Designing a minibinder against an alanine-rich face of ribonuclease VapC

Alanine gives a binder little to grip: a methyl group, with no charge and no side-chain hydrogen bonds. That was the problem posed by this site on ribonuclease VapC from Verrucomicrobiota, where two alanine-rich helical stretches and their adjoining loops mix small nonpolar residues with larger and charged ones. All structures and outcomes here are computed predictions, untested by experiment.

Target sequence: MPASPVLADSSYYIRLLRQGQDPLRALAAAAATRDLAVCGVIRCEVGRALRPERVRQRFHAAWDVMINVPTDNRLWQDAEQTLWELDRSGITIPLTDAVIGCCARRIGAVVLTYDHHFSHIPGIRATEELL

Starting binder, 78 residues: QSFLRRFFRALERFNFTPEERRRMEARFERIAAEHPGIFEELADDSSAFQEFVRILEAGGDPDVLLFVAVIRFILRER

Co-folded model of the target and the binder:
Amino acid sequence: MPASPVLADSSYYIRLLRQGQDPLRALAAAAATRDLAVCGVIRCEVGRALRPERVRQRFHAAWDVMINVPTDNRLWQDAEQTLWELDRSGITIPLTDAVIGCCARRIGAVVLTYDHHFSHIPGIRATEELL
Amino acid sequence: QSFLRRFFRALERFNFTPEERRRMEARFERIAAEHPGIFEELADDSSAFQEFVRILEAGGDPDVLLFVAVIRFILRER
């Protein structure tokens, strides 16, 4: 039985890059046994900071072979509902985290992240490390 | 030999650039030469897949995730 997919959010990529580490290599070990996923928000937030064109192309190629969770009208409705409910509970999270969380929820993925906001999103699992 | 042909055929299912395709093909052939039998093992043994990933990582291969995606595609298509 395959393990749940993994969706590494923007904070995972950005933290590792700032530390001089390669997030694509860090994810490679998980990819041997689990599907990797990404969504457009993550591609935009990470991709906008990539400098050399060769590096951008490397990340594009890696993201292209992952599960790319579409951000369709239904997902936007789910994100809006999620944000509305959290606000009623006194919890404010960024729109982008809500969208990422809804993407993970849609495919049953674990969110790999250093961002504590994901702990507030109902129906998802978030972790800082997979083992 | 037949796994190598399956790999080359599987590459057609992905939107790789010609440069990416050439790098992946060349690397696959080199690994086959340096690690005889590893591709026959990939068909039957998940531990062989993890070893293949370790070989790619040890070599500093920038395309590790691309290789993993293609191999998983081949294994699922069986």

Each mutant was compared with the parent sequence, meaning the best design up to that point. The starting binder could not be placed reliably on the target.

By the model's reckoning, the F14Q mutant was a weaker binder than the parent sequence. The substitution replaced an aromatic ring in a binder loop with a polar amide. Neither version had a dependable binding mode, so contacts could not explain the difference.

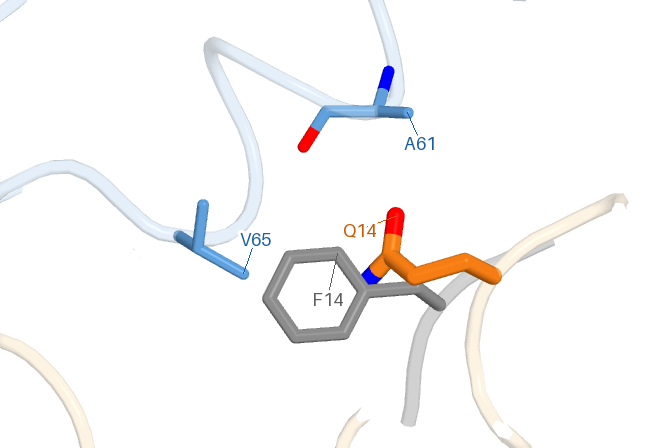
F14Q near target Ala61 and Val65, with the old binder overlaid on the new pose; close-ups show old side chains in gray, new ones in orange and target residues in blue. In every panel, a dashed line is a polar contact in that particular model; the description keeps to bonds found in a majority of the models.

With E20L/L65F/L66F introduced, predicted affinity rose, and this mutant became the parent sequence. A defined interface appeared. In binder helix 5, Phe65 lay against target Leu24, Ala28, Ala31, Leu36, Ala62, Val65 and Met66, while binder Phe66 covered target Arg58, Ala61 and Ala62. Broad rings plausibly filled the space that short alanine side chains leave open. Binder Leu20, in helix 2, made no lasting contact, although no substitution was tested alone.

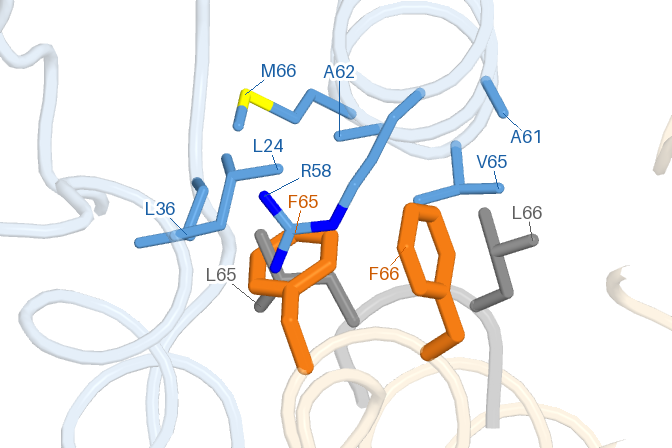
L65F and L66F with target Leu24, Leu36, Arg58, Ala61, Ala62, Val65 and Met66.

With F14M/F49M/R72H, modelled binding weakened. The binder's methionines kept the phenylalanines' contacts, Met14 with target Val65 and Met49 with target Ala32. The clearer change was in helix 5, where binder Arg72 had formed a salt bridge with target Asp35 and hydrogen bonds to the backbone of Ala31, Thr33 and Arg34. Histidine, shorter and mostly uncharged, bonded only to the backbone of Ala31 and Ala32, and the missing salt bridge may have contributed.

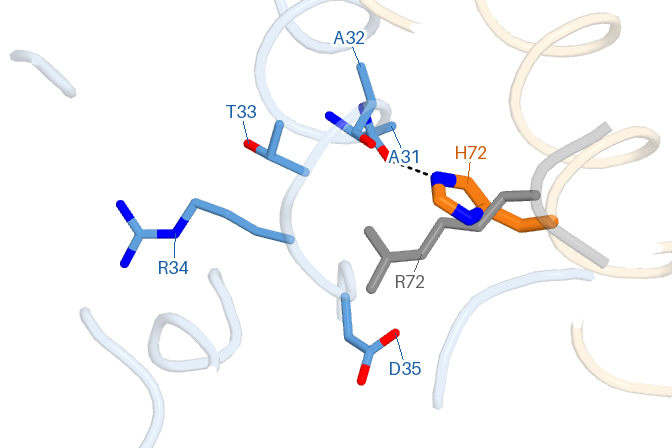
R72H with target Ala31, Ala32, Thr33, Arg34 and Asp35.

The computed verdict on L4E/R30Q/F49Y/Q50E was strongly detrimental, and the binder lost its defined position. Of the replaced binder residues, only Phe49 in helix 4 had steadily touched the target, at Ala32. The other substitutions all made the binder more negative, and glutamate in place of Leu4 might have unsettled helix 1, but the contacts identified no cause.

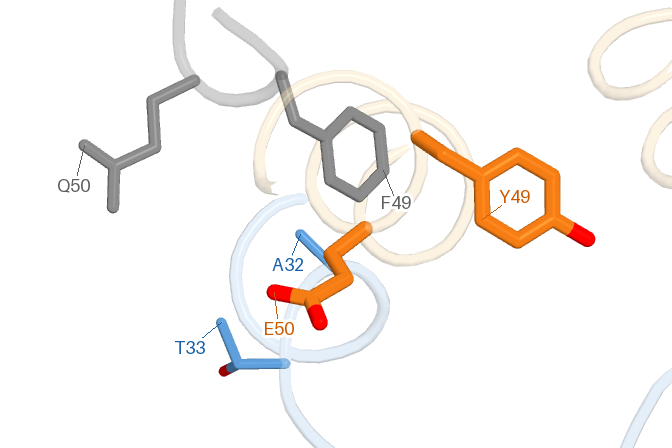
F49Y and Q50E near target Ala32 and Thr33, overlaid on the parent's pose.

F16V/E57Y/D61W/D63W likely made the binder much looser, leaving no reliable pose. Binder Phe16 had rested on target Ala61 and Val65, which a smaller valine might not reach. Binder Glu57 had grazed target Arg25, Asp61 had made a backbone hydrogen bond with that arginine, and Asp63 had brushed target Arg58. Exchanging those acids for bulky aromatics could have crowded this edge and reduced its attraction to the arginines.

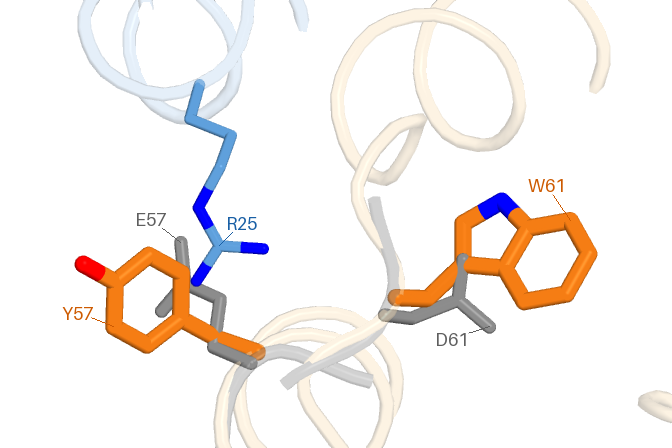
E57Y and D61W near target Arg25, overlaid on the parent's pose.

The model judged the E57L mutant a stronger binder, and it was carried forward. Glutamate at this helix 4 position had made only glancing contact with target Arg25. Leucine settled against the arginine and gained a backbone hydrogen bond with it, while binder Arg72 added a bond to the backbone of target Ala32. A nearby opposite charge does not guarantee a salt bridge, and arginine's hydrocarbon stem can suit a nonpolar partner.

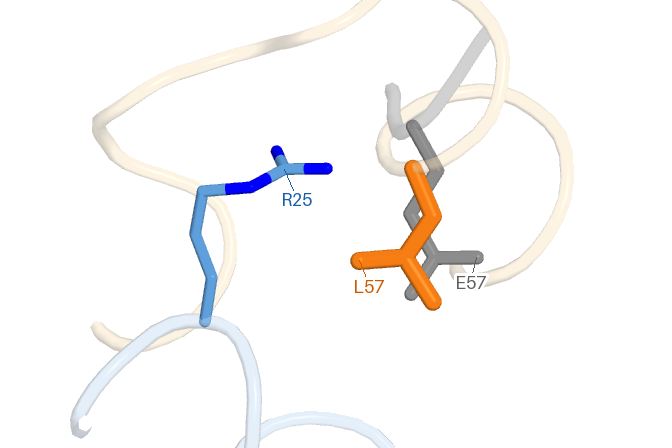
E57L with target Arg25.

With L56I/D61Q/F65Y/R72N introduced, predicted affinity fell sharply and the pose became uncertain. Binder Leu56 and Asp61 had bordered target Arg25, but the other substitutions struck more extensive contacts. Tyrosine added a hydroxyl to the ring that had sat among target Leu24, Leu36 and Met66, and asparagine lacked the length and charge with which binder Arg72 had engaged target Asp35. Either could have been costly.

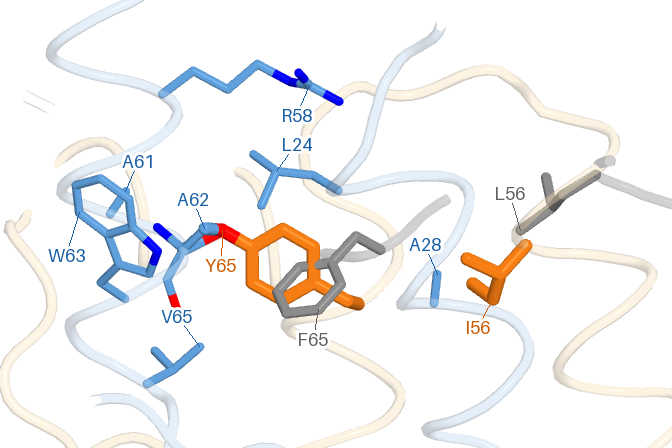
F65Y and L56I, with target residues including Leu24, Ala28, Ala62 and Val65.

With F49Y/F67L/V68I/A69V, modelled binding improved, giving a new parent sequence. Binder Tyr49 stayed against target Ala32 and added a hydrogen bond to its backbone, so F49Y had not been inherently harmful in its earlier combination. In binder helix 5, Ile68 extended valine's contacts with target Ala31 and Ala32 to Ala28, Val69 remained on target Val65, and position 67 still made no steady contact. Binder Val53 also reached target Ala32, while Leu57 traded its bond with Arg25 for contact with Ala28 and Ala29. Together, the changes appeared to cover the alanines more fully.

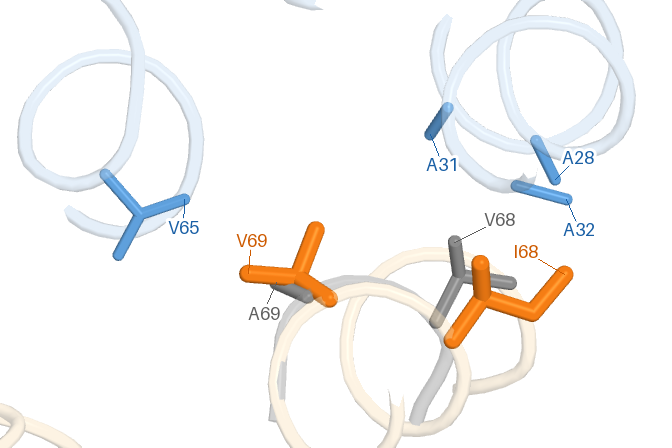
V68I and A69V with target Ala28, Ala31, Ala32 and Val65.

Y49F/V53W/V64E/R72W was assessed as highly detrimental to predicted binding, with no settled pose. It removed the hydroxyl of binder Tyr49, put a large ring where Val53 had met target Ala32, and placed a charge at binder position 64, beside target Arg25 and Ala28. Tryptophan also could not reproduce the salt bridge from binder Arg72 to target Asp35. These possible costs could not be separated.

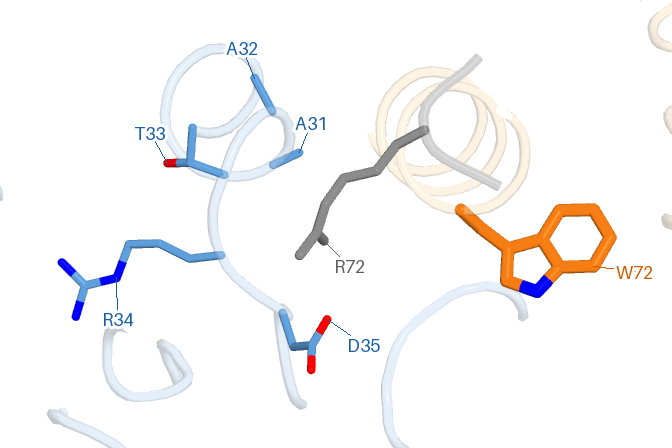
R72W near target Ala31 through Asp35, overlaid on the parent's pose.

L57Y/D61L/F65Y/R72Y was expected to bind far more loosely, and could not be positioned reliably. Binder Leu57 had fitted against target Ala28 and Ala29, and Asp61 had bonded to Arg25 through a backbone interaction. As in the earlier F65Y combination, a hydroxyl was introduced at a nonpolar patch while binder Arg72 lost its charge, so the two effects remained entangled.

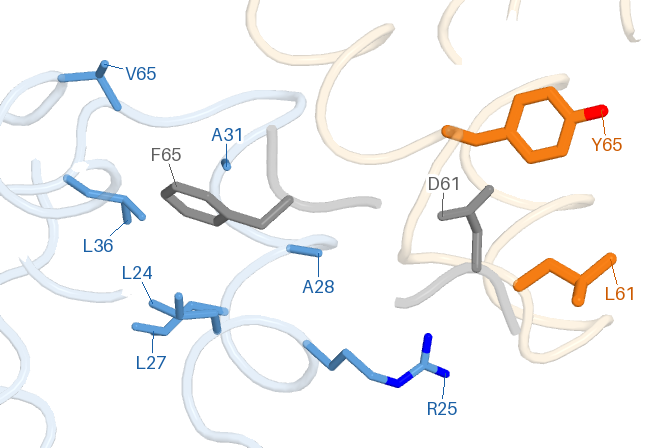
F65Y and D61L with target residues including Leu24, Arg25, Ala28 and Leu36, overlaid on the parent's pose.

By the model's reckoning, the T17S/E29R/F73M mutant was a stronger binder, and it became the parent sequence. None of these binder positions, in a loop, helix 2 and helix 5 respectively, touched the target steadily before or after. Binder Leu57 regained its backbone hydrogen bond with target Arg25 as binder Gly60 lost one. The contacts did not explain the gain; an effect on the binder's fold or overall charge was possible.

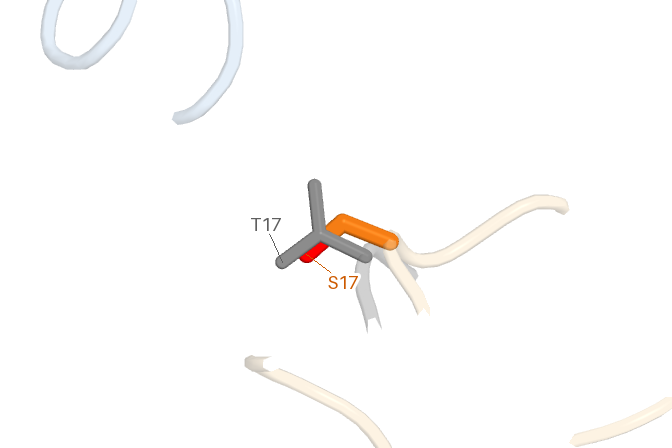
T17S, with no target residue near enough to be drawn.

With V64A introduced, computed affinity fell. Binder Val64, in helix 5, had leaned on target Arg25, whereas alanine only skimmed target Ala28. The backbone hydrogen bonds from binder Leu57 and Asp61 to Arg25 also disappeared. Valine's branched side chain probably supported this edge of the interface in a way that a lone methyl could not.

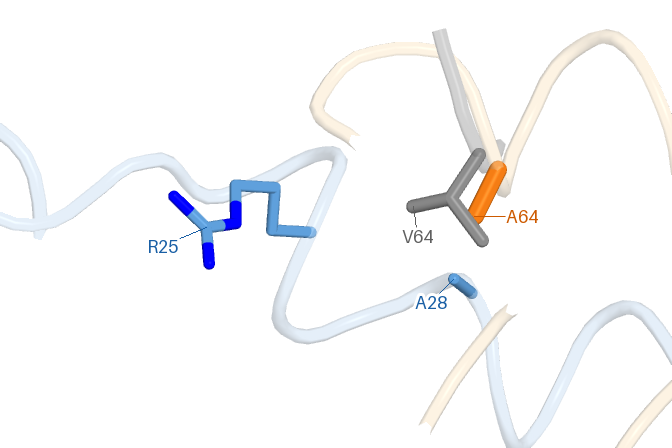
V64A with target Arg25 and Ala28.

With F14Q/R21K/F28M, predicted binding held about steady, and the parent sequence was retained. Binder Gln14 kept only a trace of phenylalanine's contact with target Val65, and the helix 2 substitutions stayed off the interface. Binder Leu57 and Asp61 again lost their bonds to target Arg25, while binder Val64 gained contact with Ala28 and Phe66 with Leu24. Those hydrogen bonds alone therefore seemed insufficient to explain the V64A result.

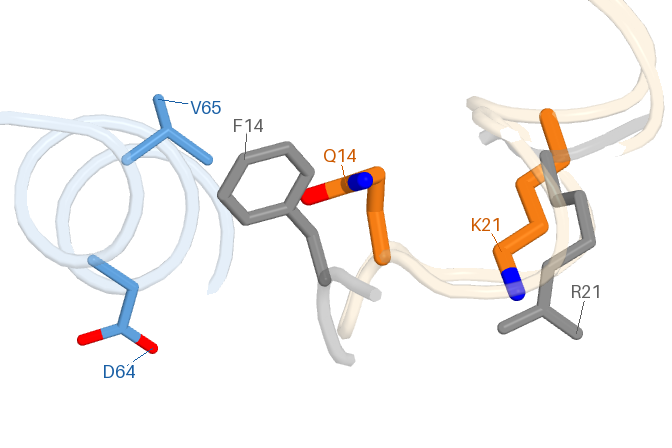
F14Q and R21K with target Asp64 and Val65.

The model found V64S detrimental. Serine made no lasting target contact where binder Val64 had rested against target Arg25, and the same backbone hydrogen bonds to that arginine were lost. Taken with V64A, this suggested that the position needed nonpolar bulk, for which a small hydrogen-bonding group was no replacement.

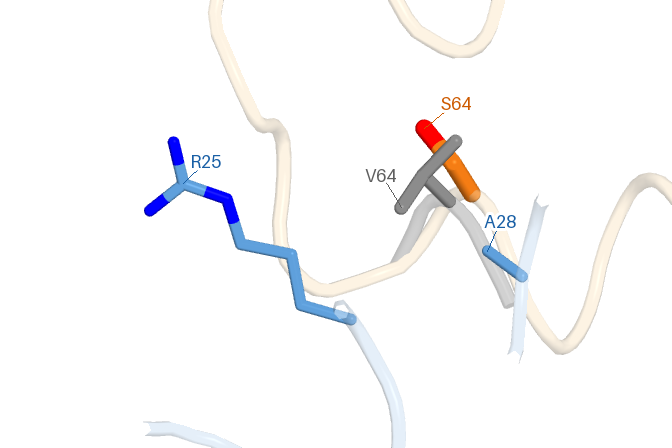
V64S with target Arg25 and Ala28.

A10T/F14Q/V70I likely loosened binding greatly, and the pose was no longer dependable. Only binder Phe14 had been in steady contact, with target Val65, and its replacement had been tolerated alongside R21K/F28M. Larger side chains at binder positions 10 and 70 might have disturbed the packing of helices 1 and 5, but the interface contacts offered no explanation.

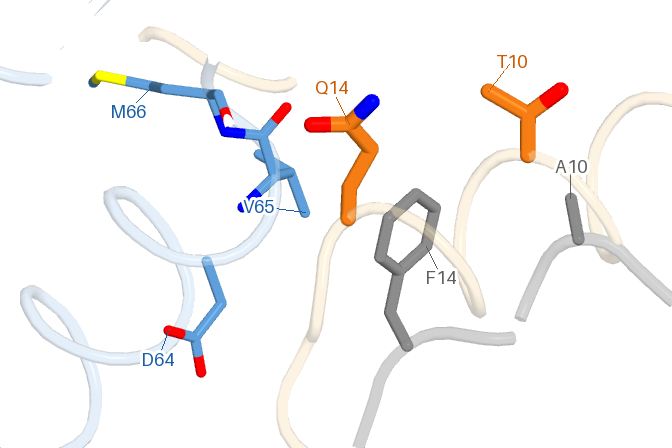
F14Q and A10T near target Asp64, Val65 and Met66, overlaid on the parent's pose.

In the model, the D61Y/F65L/F66M/R72K mutant was a much weaker binder, although it kept a defined pose. Binder Leu65 still reached target Leu24, Leu27, Ala28, Leu36 and Met66, but lost phenylalanine's contacts with Ala31, Ala62 and Val65. Binder Met66 gave up target Arg58 and gained Val65, and Tyr61 only grazed Arg25, without the earlier hydrogen bond. Binder Lys72 preserved the salt bridge to target Asp35 but left Thr33. Thinner coverage across both target helices was a plausible contributor.

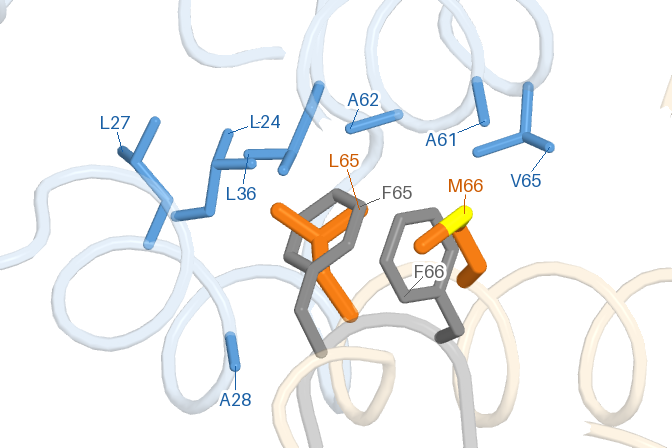
F65L and F66M with target Leu24, Leu27, Ala28, Leu36, Ala61, Ala62 and Val65.

With F16W/L57Q/P62A/F65W introduced, predicted affinity dropped steeply, and no clear pose remained. Tryptophan may have been too large for the space binder Phe65 filled, or for the place of Phe16 on target Ala61 and Val65. Binder Gln57 brought a polar group to target Ala28 and Ala29, and replacing binder Pro62 could have relaxed the loop whose backbone bonded to target Arg58.

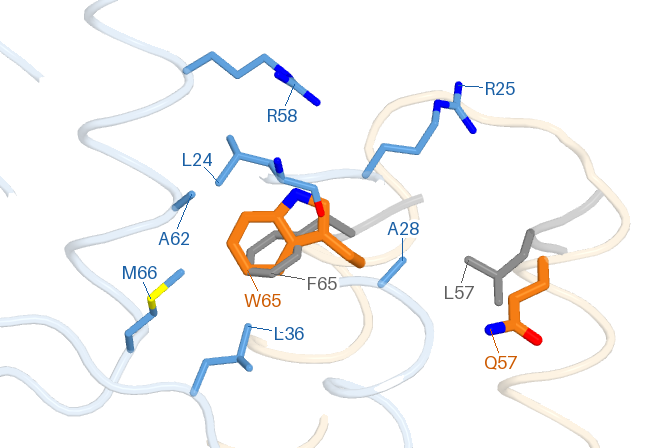
F65W and L57Q with target residues including Leu24, Arg25, Ala28, Leu36 and Met66.

With R72K alone, modelled binding weakened. Binder Arg72 had lain along target Ala32, Thr33 and Arg34, hydrogen-bonding to their backbone while pairing with Asp35. Lysine bonded to the backbone of Ala31 and Arg34 but lacked the salt bridge here, though it had formed one in the earlier combination. Charge alone seemed insufficient, probably because arginine's flat guanidinium group can serve several acceptors at once.

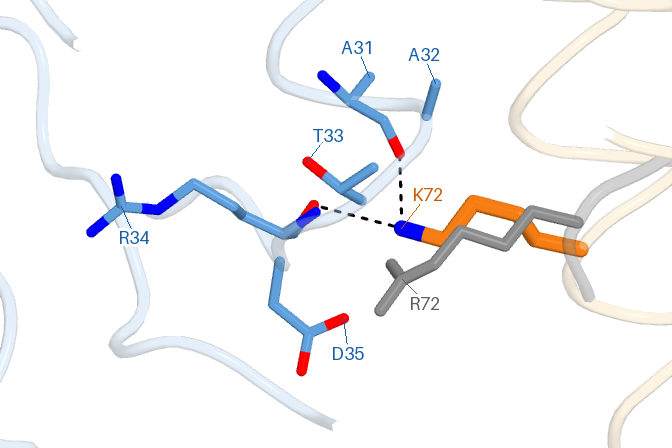
R72K with target Ala31, Ala32, Thr33, Arg34 and Asp35.

The computed verdict on R72L was severely detrimental. Binder Leu72 retained only nonpolar contact with target Ala32, losing the backbone hydrogen bonds and the salt bridge to Asp35. The penalty exceeded that for lysine, consistent with this target loop needing both hydrogen-bond donors and positive charge.

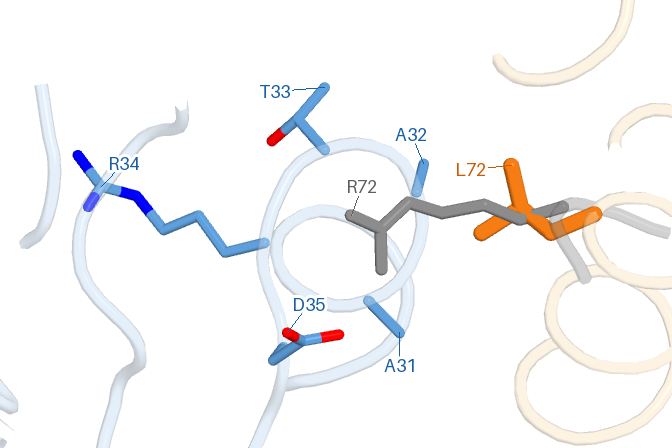
R72L with target Ala31, Ala32, Thr33, Arg34 and Asp35.

The best design overall combined E20L/L65F/L66F, E57L, F49Y/F67L/V68I/A69V and T17S/E29R/F73M. It was predicted to bind far better than the starting binder, with a well-defined interface.

Final sequence: QSFLRRFFRALERFNFSPELRRRMEARFRRIAAEHPGIFEELADDSSAYQEFVRILLAGGDPDVFFLIVVIRMILRER

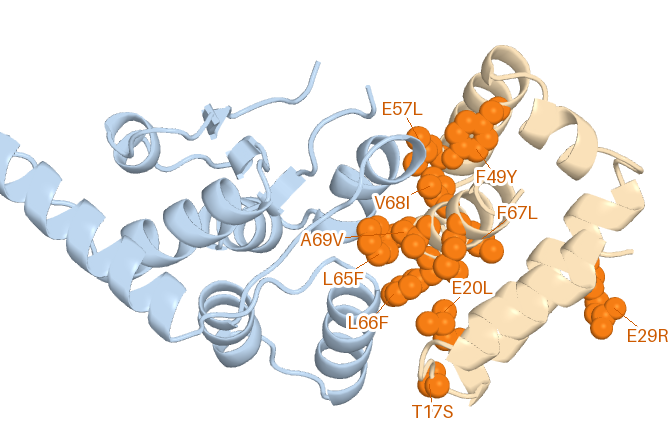
The final complex, with the target in pale blue, the binder in pale orange and side chains that differ from the start as orange spheres.

The predictions favored a nonpolar center carried by binder helix 5, with Phe65 spanning both target helices and Phe66 covering target Arg58, Ala61 and Ala62. Around it, they favored medium-sized aliphatic side chains at binder positions 53, 57, 64, 68 and 69, facing the target's alanines, Arg25 and Val65. Binder Tyr49 supplied a hydrogen bond to the target backbone at Ala32, while binder Phe16 and the more dispensable Phe14 flanked target Val65. At the polar rim, the model preferred arginine at binder position 72 to engage the backbone of target Ala32 through Arg34 and the charge of Asp35, which binder Arg76 also reached.

Single substitutions gave the firmest guidance: the predictions favored leucine over glutamate at binder position 57, valine over alanine or serine at 64, and arginine over lysine or leucine at 72. They also argued against tyrosine, tryptophan or leucine at binder position 65, and against altering Asp61 and Pro62 in the preceding loop, although those warnings rested only on combined substitutions.